Student: The target is ferrous iron transport protein A from Actinomycetes: MSVPPPTRGGGPALHGPAPAEPFPADFLRAAEPGTRVVARHRVPGGFTDALGYLRWCDGTMCEIETRRGPVTVPLANVVAAKRVPEPPPRRAR

The starting binder is a nanobody: EVQLLESGGGLVQPGGSLRLSCAASGRSLKYFSMAWFRQAPGKERELVSEIWVSGIAKYADSVKGRFTISRDNSKNTLYLQMNSLKPEDTAVYYCNAAQTTFGRKEEYWGQGTLVTVSS

Co-folded model of the target and the binder:
């Protein structure tokens, strides 16, 4: 199943060399809390990416700590996901 | 519509204990992060403790080892067990629940319950 393009906010994290997981919901269910992930998920009007650190997953829902705060994502809405490498240290300014 | 109602505040001697409760009504807060904040007279409101959906609890340094946050999803209720209370813990304590979905934040606050610790 191909990954639909983001409608908004799709960052480069899903464009990296590692392929997205073939079963993105199962990947998120099995990932350890604290794993850096990107999840493309269905939203009204299209798709968007949640990029950050997995807080928890209870088999139905997960929460990802993004730069803009935590976001709760239903696993049924996830169409692509993968582990993302830690960003390199950089000056934020 | 969600309503949060705190209870369990009161007057206590230094070294004493209190247990605060925050009962939620309107709907389940199972997927909300919940927290206790406090505001002492003349000071800004500060985070005391928060508990994530996973059960992970976080504490302000000033209360670590003395306070314990917990939640009971079957009763839709958040708790704060406060031990070894100090006069510096005197404040109005507020319950908070928050969740963000689809880029939309939902946040609710209670009315507060007064805790006074005095000798």

Numbering each chain sequentially, where do they meet?

Tutor: Mostly along the target's strands. CDR1 and CDR2 face target Arg55, Trp56, Asp58 and Met61, while CDR3 runs beside target Val71 and Thr72 toward the loop residues Val43 and Pro44. All structures and binding outcomes here are computed, not measured. Each trial is compared with the parent, the best design so far.

Student: Binder Tyr31 lies against target Trp56, Asp58 and Met61, hydrogen-bonding to Asp58. Would aspartate in its place compromise the hold?

Tutor: Yes, likely so. The variant has no reliable placement, but aspartate presumably sacrifices ring packing and repels Asp58.

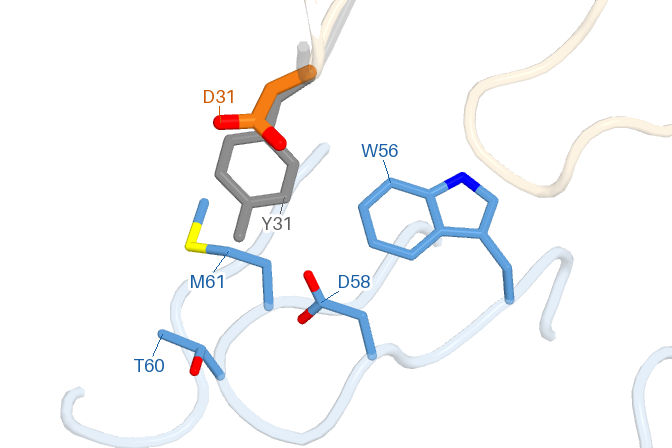
Aspartate (new, orange) in place of Tyr31 (old, gray), overlaid on the parent's pose near target Trp56 and Asp58 (blue). In every panel, a dashed line is a polar contact in that particular model; some don't hold up in repeat predictions, and the text doesn't count them.

Student: Binder Gln99 grazes target Thr72, and binder Phe102 rests on target Val43 and Pro44. What should I expect from asparagine and tryptophan in their respective places?

Tutor: Expect weaker binding. With the docking uncertain, contacts cannot explain the loss or single out either mutation.

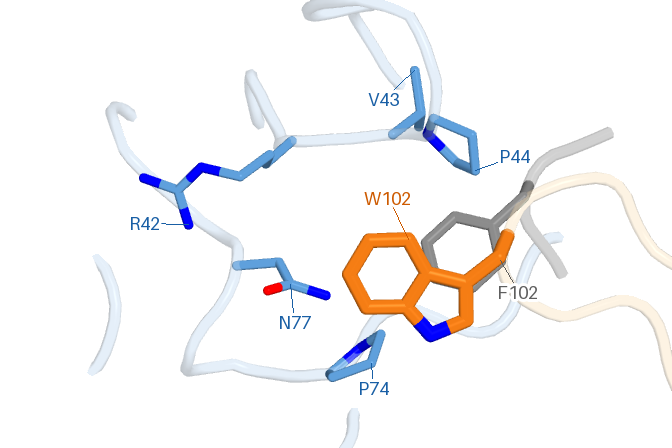
Tryptophan in place of Phe102, near target Val43 and Pro44.

Student: Binder Tyr31 and Val53 both touch target Trp56. Which way does affinity shift with glycine in place of Tyr31 and alanine in place of Val53?

Tutor: Likely downward. No dependable arrangement emerges; trimming both side chains may leave Trp56 poorly covered.

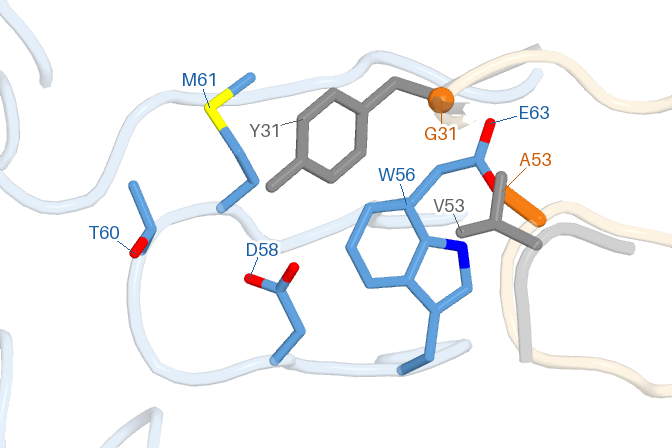
Glycine in place of Tyr31 and alanine in place of Val53, overlaid on the parent's pose near target Trp56.

Student: Should leucine in place of Phe102, which contacts target Val43 and Pro44, bind worse than the parent?

Tutor: No, it is predicted to bind far better, and becomes the parent. Leu102 sits against target Pro74 instead, and binder Thr101 gains a hydrogen bond to the backbone of target Thr72. The smaller hydrophobic side chain may let CDR3 settle along that strand.

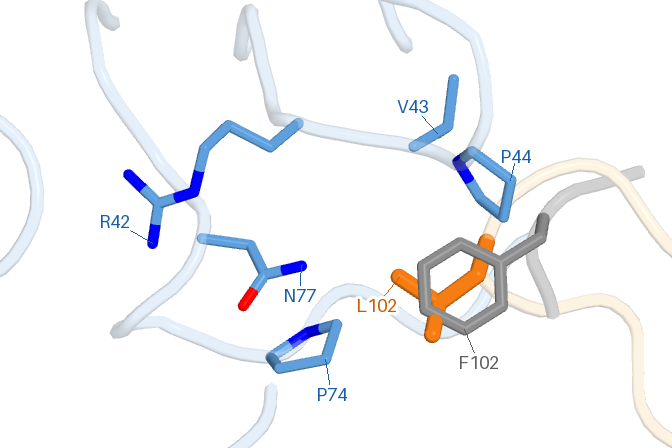
Leucine in place of Phe102, near target Val43, Pro44 and Pro74.

Student: Binder Ser33 only brushes target Arg55 and Glu63. Is alanine in its place a downgrade?

Tutor: Yes, a large predicted downgrade. Ala33 keeps no steady target contact. The lost hydroxyl may matter beside those charged residues, however faint its contacts look.

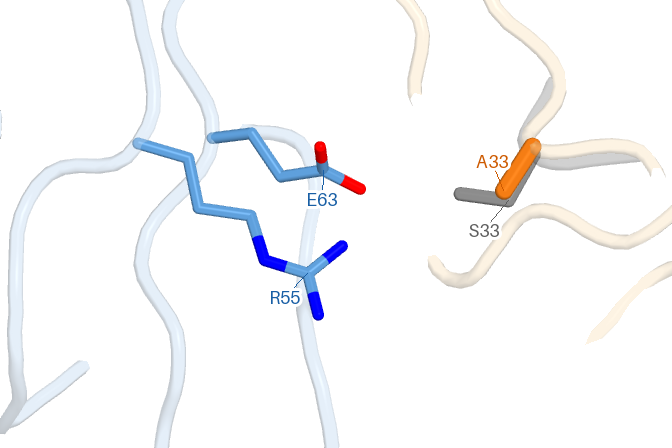
Alanine in place of Ser33, near target Arg55 and Glu63.

Student: In this parent, Tyr31 hydrogen-bonds to target Asp58 and Thr60, and binder Val53 meets target Trp56. Would histidine in place of Tyr31 and leucine in place of Val53 loosen the hold?

Tutor: Probably, yes. His31 keeps tyrosine's packing partners and the Asp58 bond, but not the Thr60 bond. Leu53 touches Trp56 and Asp58, and binder Lys30 gains a salt bridge to Asp58. Added contacts evidently need not improve a design, and neither mutation can be blamed alone.

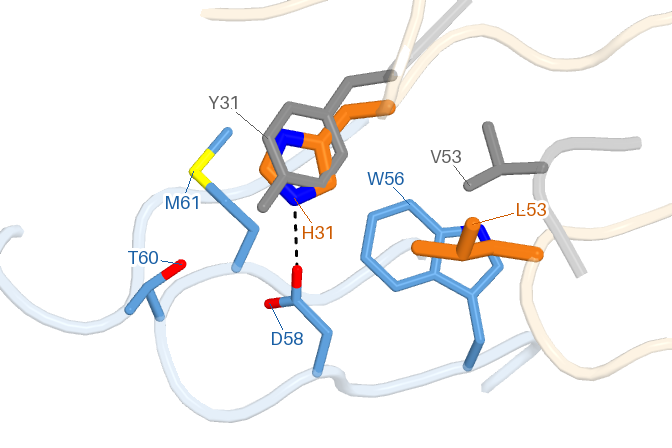
Histidine in place of Tyr31 and leucine in place of Val53, near target Trp56 and Asp58.

Student: What would you expect from glycine in place of Leu102, which leans on target Pro74?

Tutor: Expect much weaker binding, with no clear placement. Glycine removes the nonpolar side chain and may make the loop too flexible.

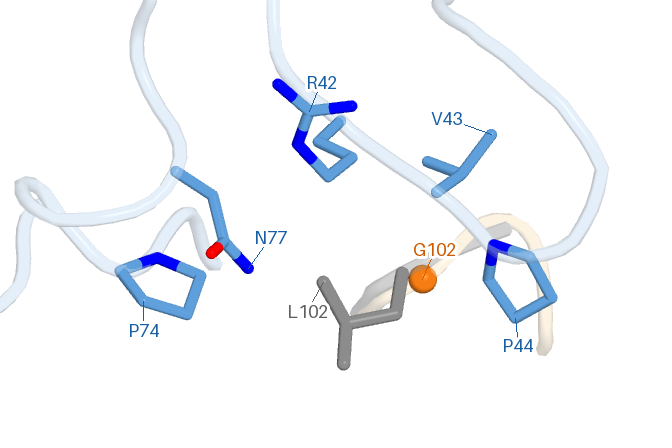
Glycine in place of Leu102, near target Pro74.

Student: Binder Ser54 touches target Trp56, and binder Thr101 bonds to target Thr72's backbone. Where does affinity go with methionine in place of Ser54 and glutamine in place of Thr101?

Tutor: Sharply downward, by prediction. The geometry is unresolved; either longer side chain might crowd the interface.

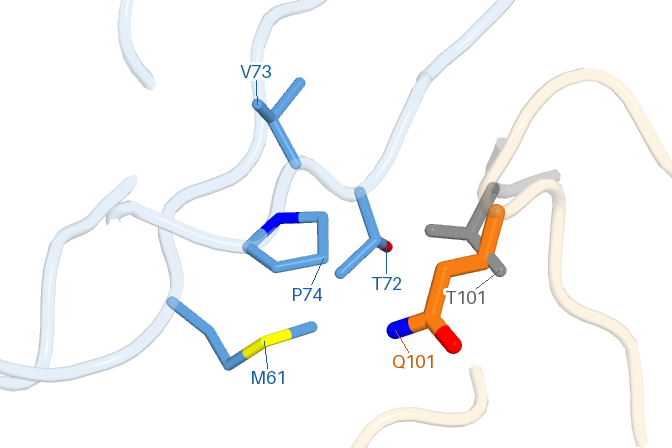
Glutamine in place of Thr101, near target Thr72 and Pro74.

Student: Binder Thr100 touches target Val71 and pairs backbones with target Thr72, while binder Leu102 meets target Pro74. Should serine in place of Thr100 plus isoleucine in place of Leu102 bind worse?

Tutor: Yes, far worse in the prediction, with no trustworthy pose. Losing a methyl group or moving a branch point could disturb a close fit, but the effects cannot be separated.

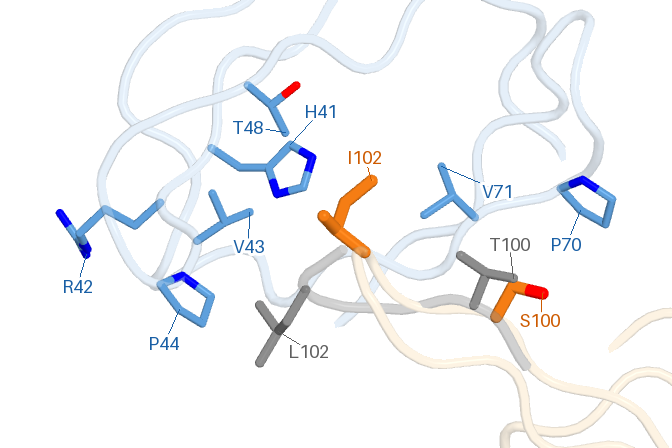
Serine in place of Thr100 and isoleucine in place of Leu102, near target Val43, Pro44 and Val71.

Student: Is tyrosine in place of Leu102, the partner of target Pro74, a downgrade?

Tutor: Yes, a steep predicted one. Tyr102 lies on target Val43 and Pro44, as phenylalanine does in the starting binder. Aromatic rings here seem to favor a less useful resting place.

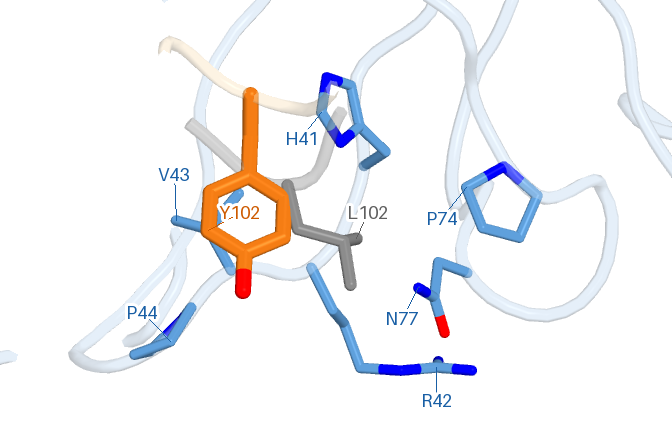
Tyrosine in place of Leu102, near target Val43, Pro44 and Pro74.

Student: Binder Thr101 touches target Thr72 and hydrogen-bonds to its backbone. Would leucine in its place compromise the hold?

Tutor: Unlikely; the hold probably tightens, and this becomes the parent. Leu101 gives up the bond but contacts both Thr72 and target Pro74. Broader nonpolar packing plausibly outweighs the loss.

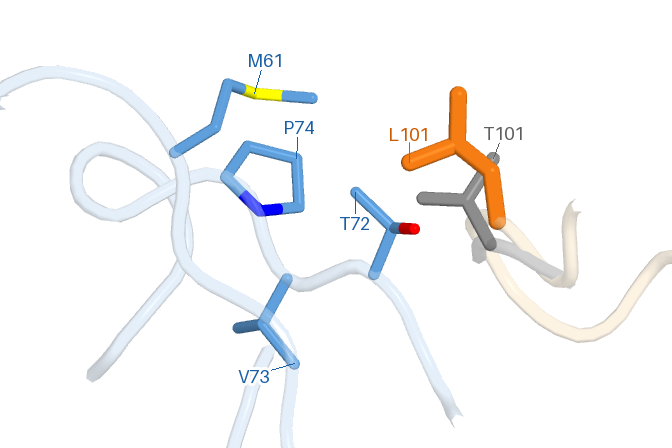
Leucine in place of Thr101, near target Thr72 and Pro74.

Student: What should I expect from glutamate in place of Gln99, which just skims target Thr72?

Tutor: Expect far weaker binding. No reliable contacts are available to explain it, though a negative charge may be costly to bury here.

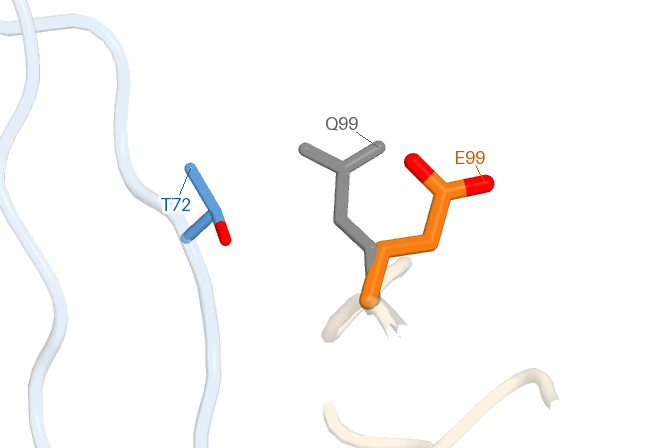
Glutamate in place of Gln99, overlaid on the parent's pose near target Thr72.

Student: Binder Trp52 lies against target Arg55, and binder Gln99 grazes target Thr72. How does affinity move with tyrosine in place of Trp52 and proline in place of Gln99?

Tutor: It likely drops a long way, and the placement is uncertain. A smaller ring might cover the arginine less well, or proline might distort CDR3.

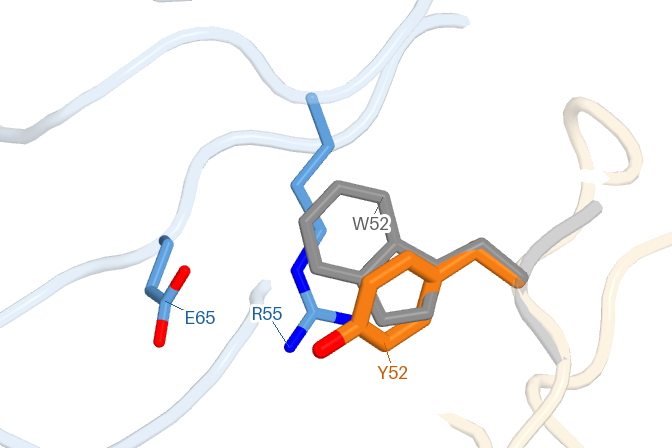
Tyrosine in place of Trp52, overlaid on the parent's pose near target Arg55.

Student: Binder Leu101 spans target Thr72 and Pro74. Should asparagine in its place bind worse?

Tutor: Yes, much worse, by prediction. Asn101 only brushes target Met61, Thr72 and Pro74, although binder Gln99 gains a hydrogen bond to Thr72. Asparagine is near leucine in size but polar, suggesting that this spot rewards hydrophobic packing.

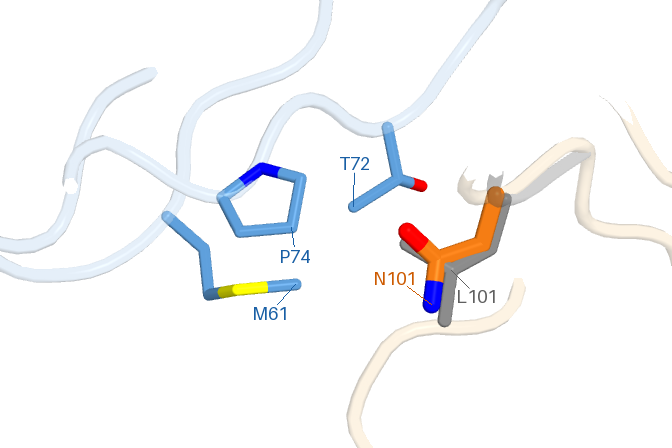
Asparagine in place of Leu101, near target Met61, Thr72 and Pro74.

Student: Is tryptophan in place of Tyr31, which contacts target Trp56, Asp58 and Met61, a downgrade?

Tutor: Yes, a large one is predicted, with no settled pose. Tryptophan is bulkier and lacks the hydroxyl that can bond to Asp58, so being aromatic is apparently not enough.

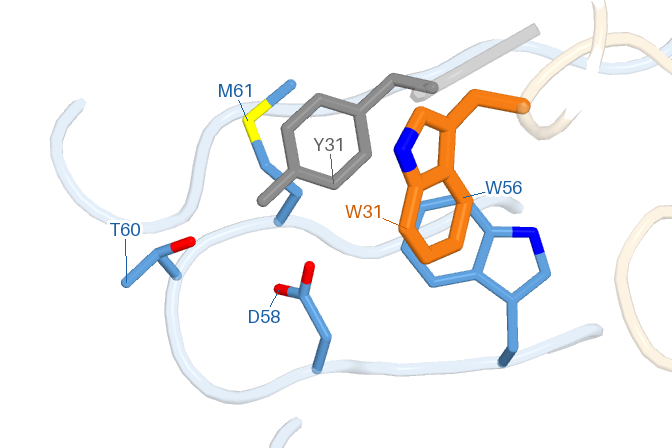
Tryptophan in place of Tyr31, near target Trp56, Asp58 and Met61.

Student: In this parent, Ser33 hydrogen-bonds to target Arg55, and binder Val53 touches target Trp56. Would threonine in place of Ser33 and isoleucine in place of Val53 compromise the hold?

Tutor: Unlikely; it probably tightens, and both mutations are kept. Thr33 and Ile53 preserve those contacts, and binder Trp52 now also reaches Trp56. Slightly larger side chains of the same chemistry may fit more snugly, though the credit belongs to the pair.

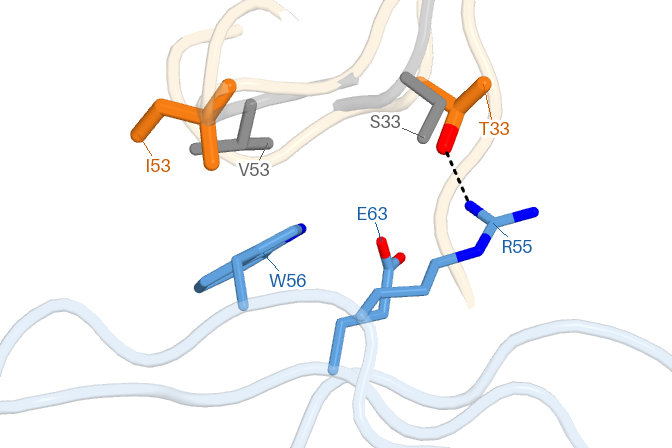
Threonine in place of Ser33 and isoleucine in place of Val53, near target Arg55 and Trp56.

Student: Which design is best overall?

Tutor: The one carrying Thr33, Ile53, Leu101 and Leu102. Its interface is modelled with confidence, and it is predicted to bind far better than the start: EVQLLESGGGLVQPGGSLRLSCAASGRSLKYFTMAWFRQAPGKERELVSEIWISGIAKYADSVKGRFTISRDNSKNTLYLQMNSLKPEDTAVYYCNAAQTLLGRKEEYWGQGTLVTVSS

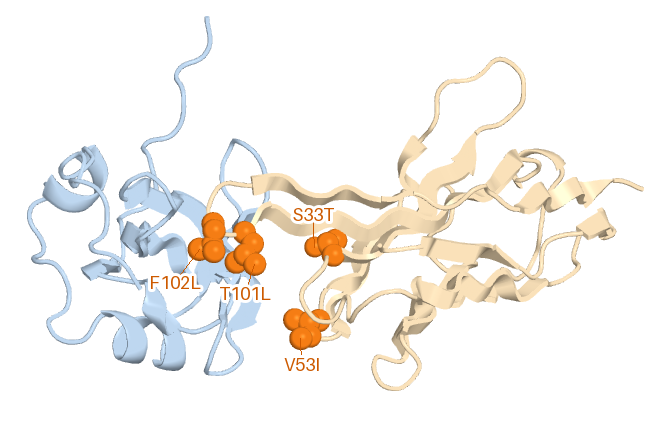
The final complex, with the target pale blue, the binder pale orange and the changed side chains as orange spheres.

Student: What does this target want from a binder?

Tutor: The predictions favor covering two patches. At the first, binder Tyr31 supplies a ring against target Trp56 and Met61 and a hydrogen bond to target Asp58, while binder Trp52, Ile53 and Ser54 also gather around Trp56. Target Arg55 takes a hydrogen bond from a small hydroxyl residue at binder position 33, a salt bridge from binder Glu50 and aromatic packing from Trp52.

At the second, binder Thr100 pairs backbones with target Thr72, neutral Gln99 of the binder rests alongside, and leucines at 101 and 102 cover target Pro74.

On the binder, the predictions disfavor aspartate or tryptophan at 31, alanine at 33, glutamate at 99, asparagine at 101, and glycine or aromatic rings at 102.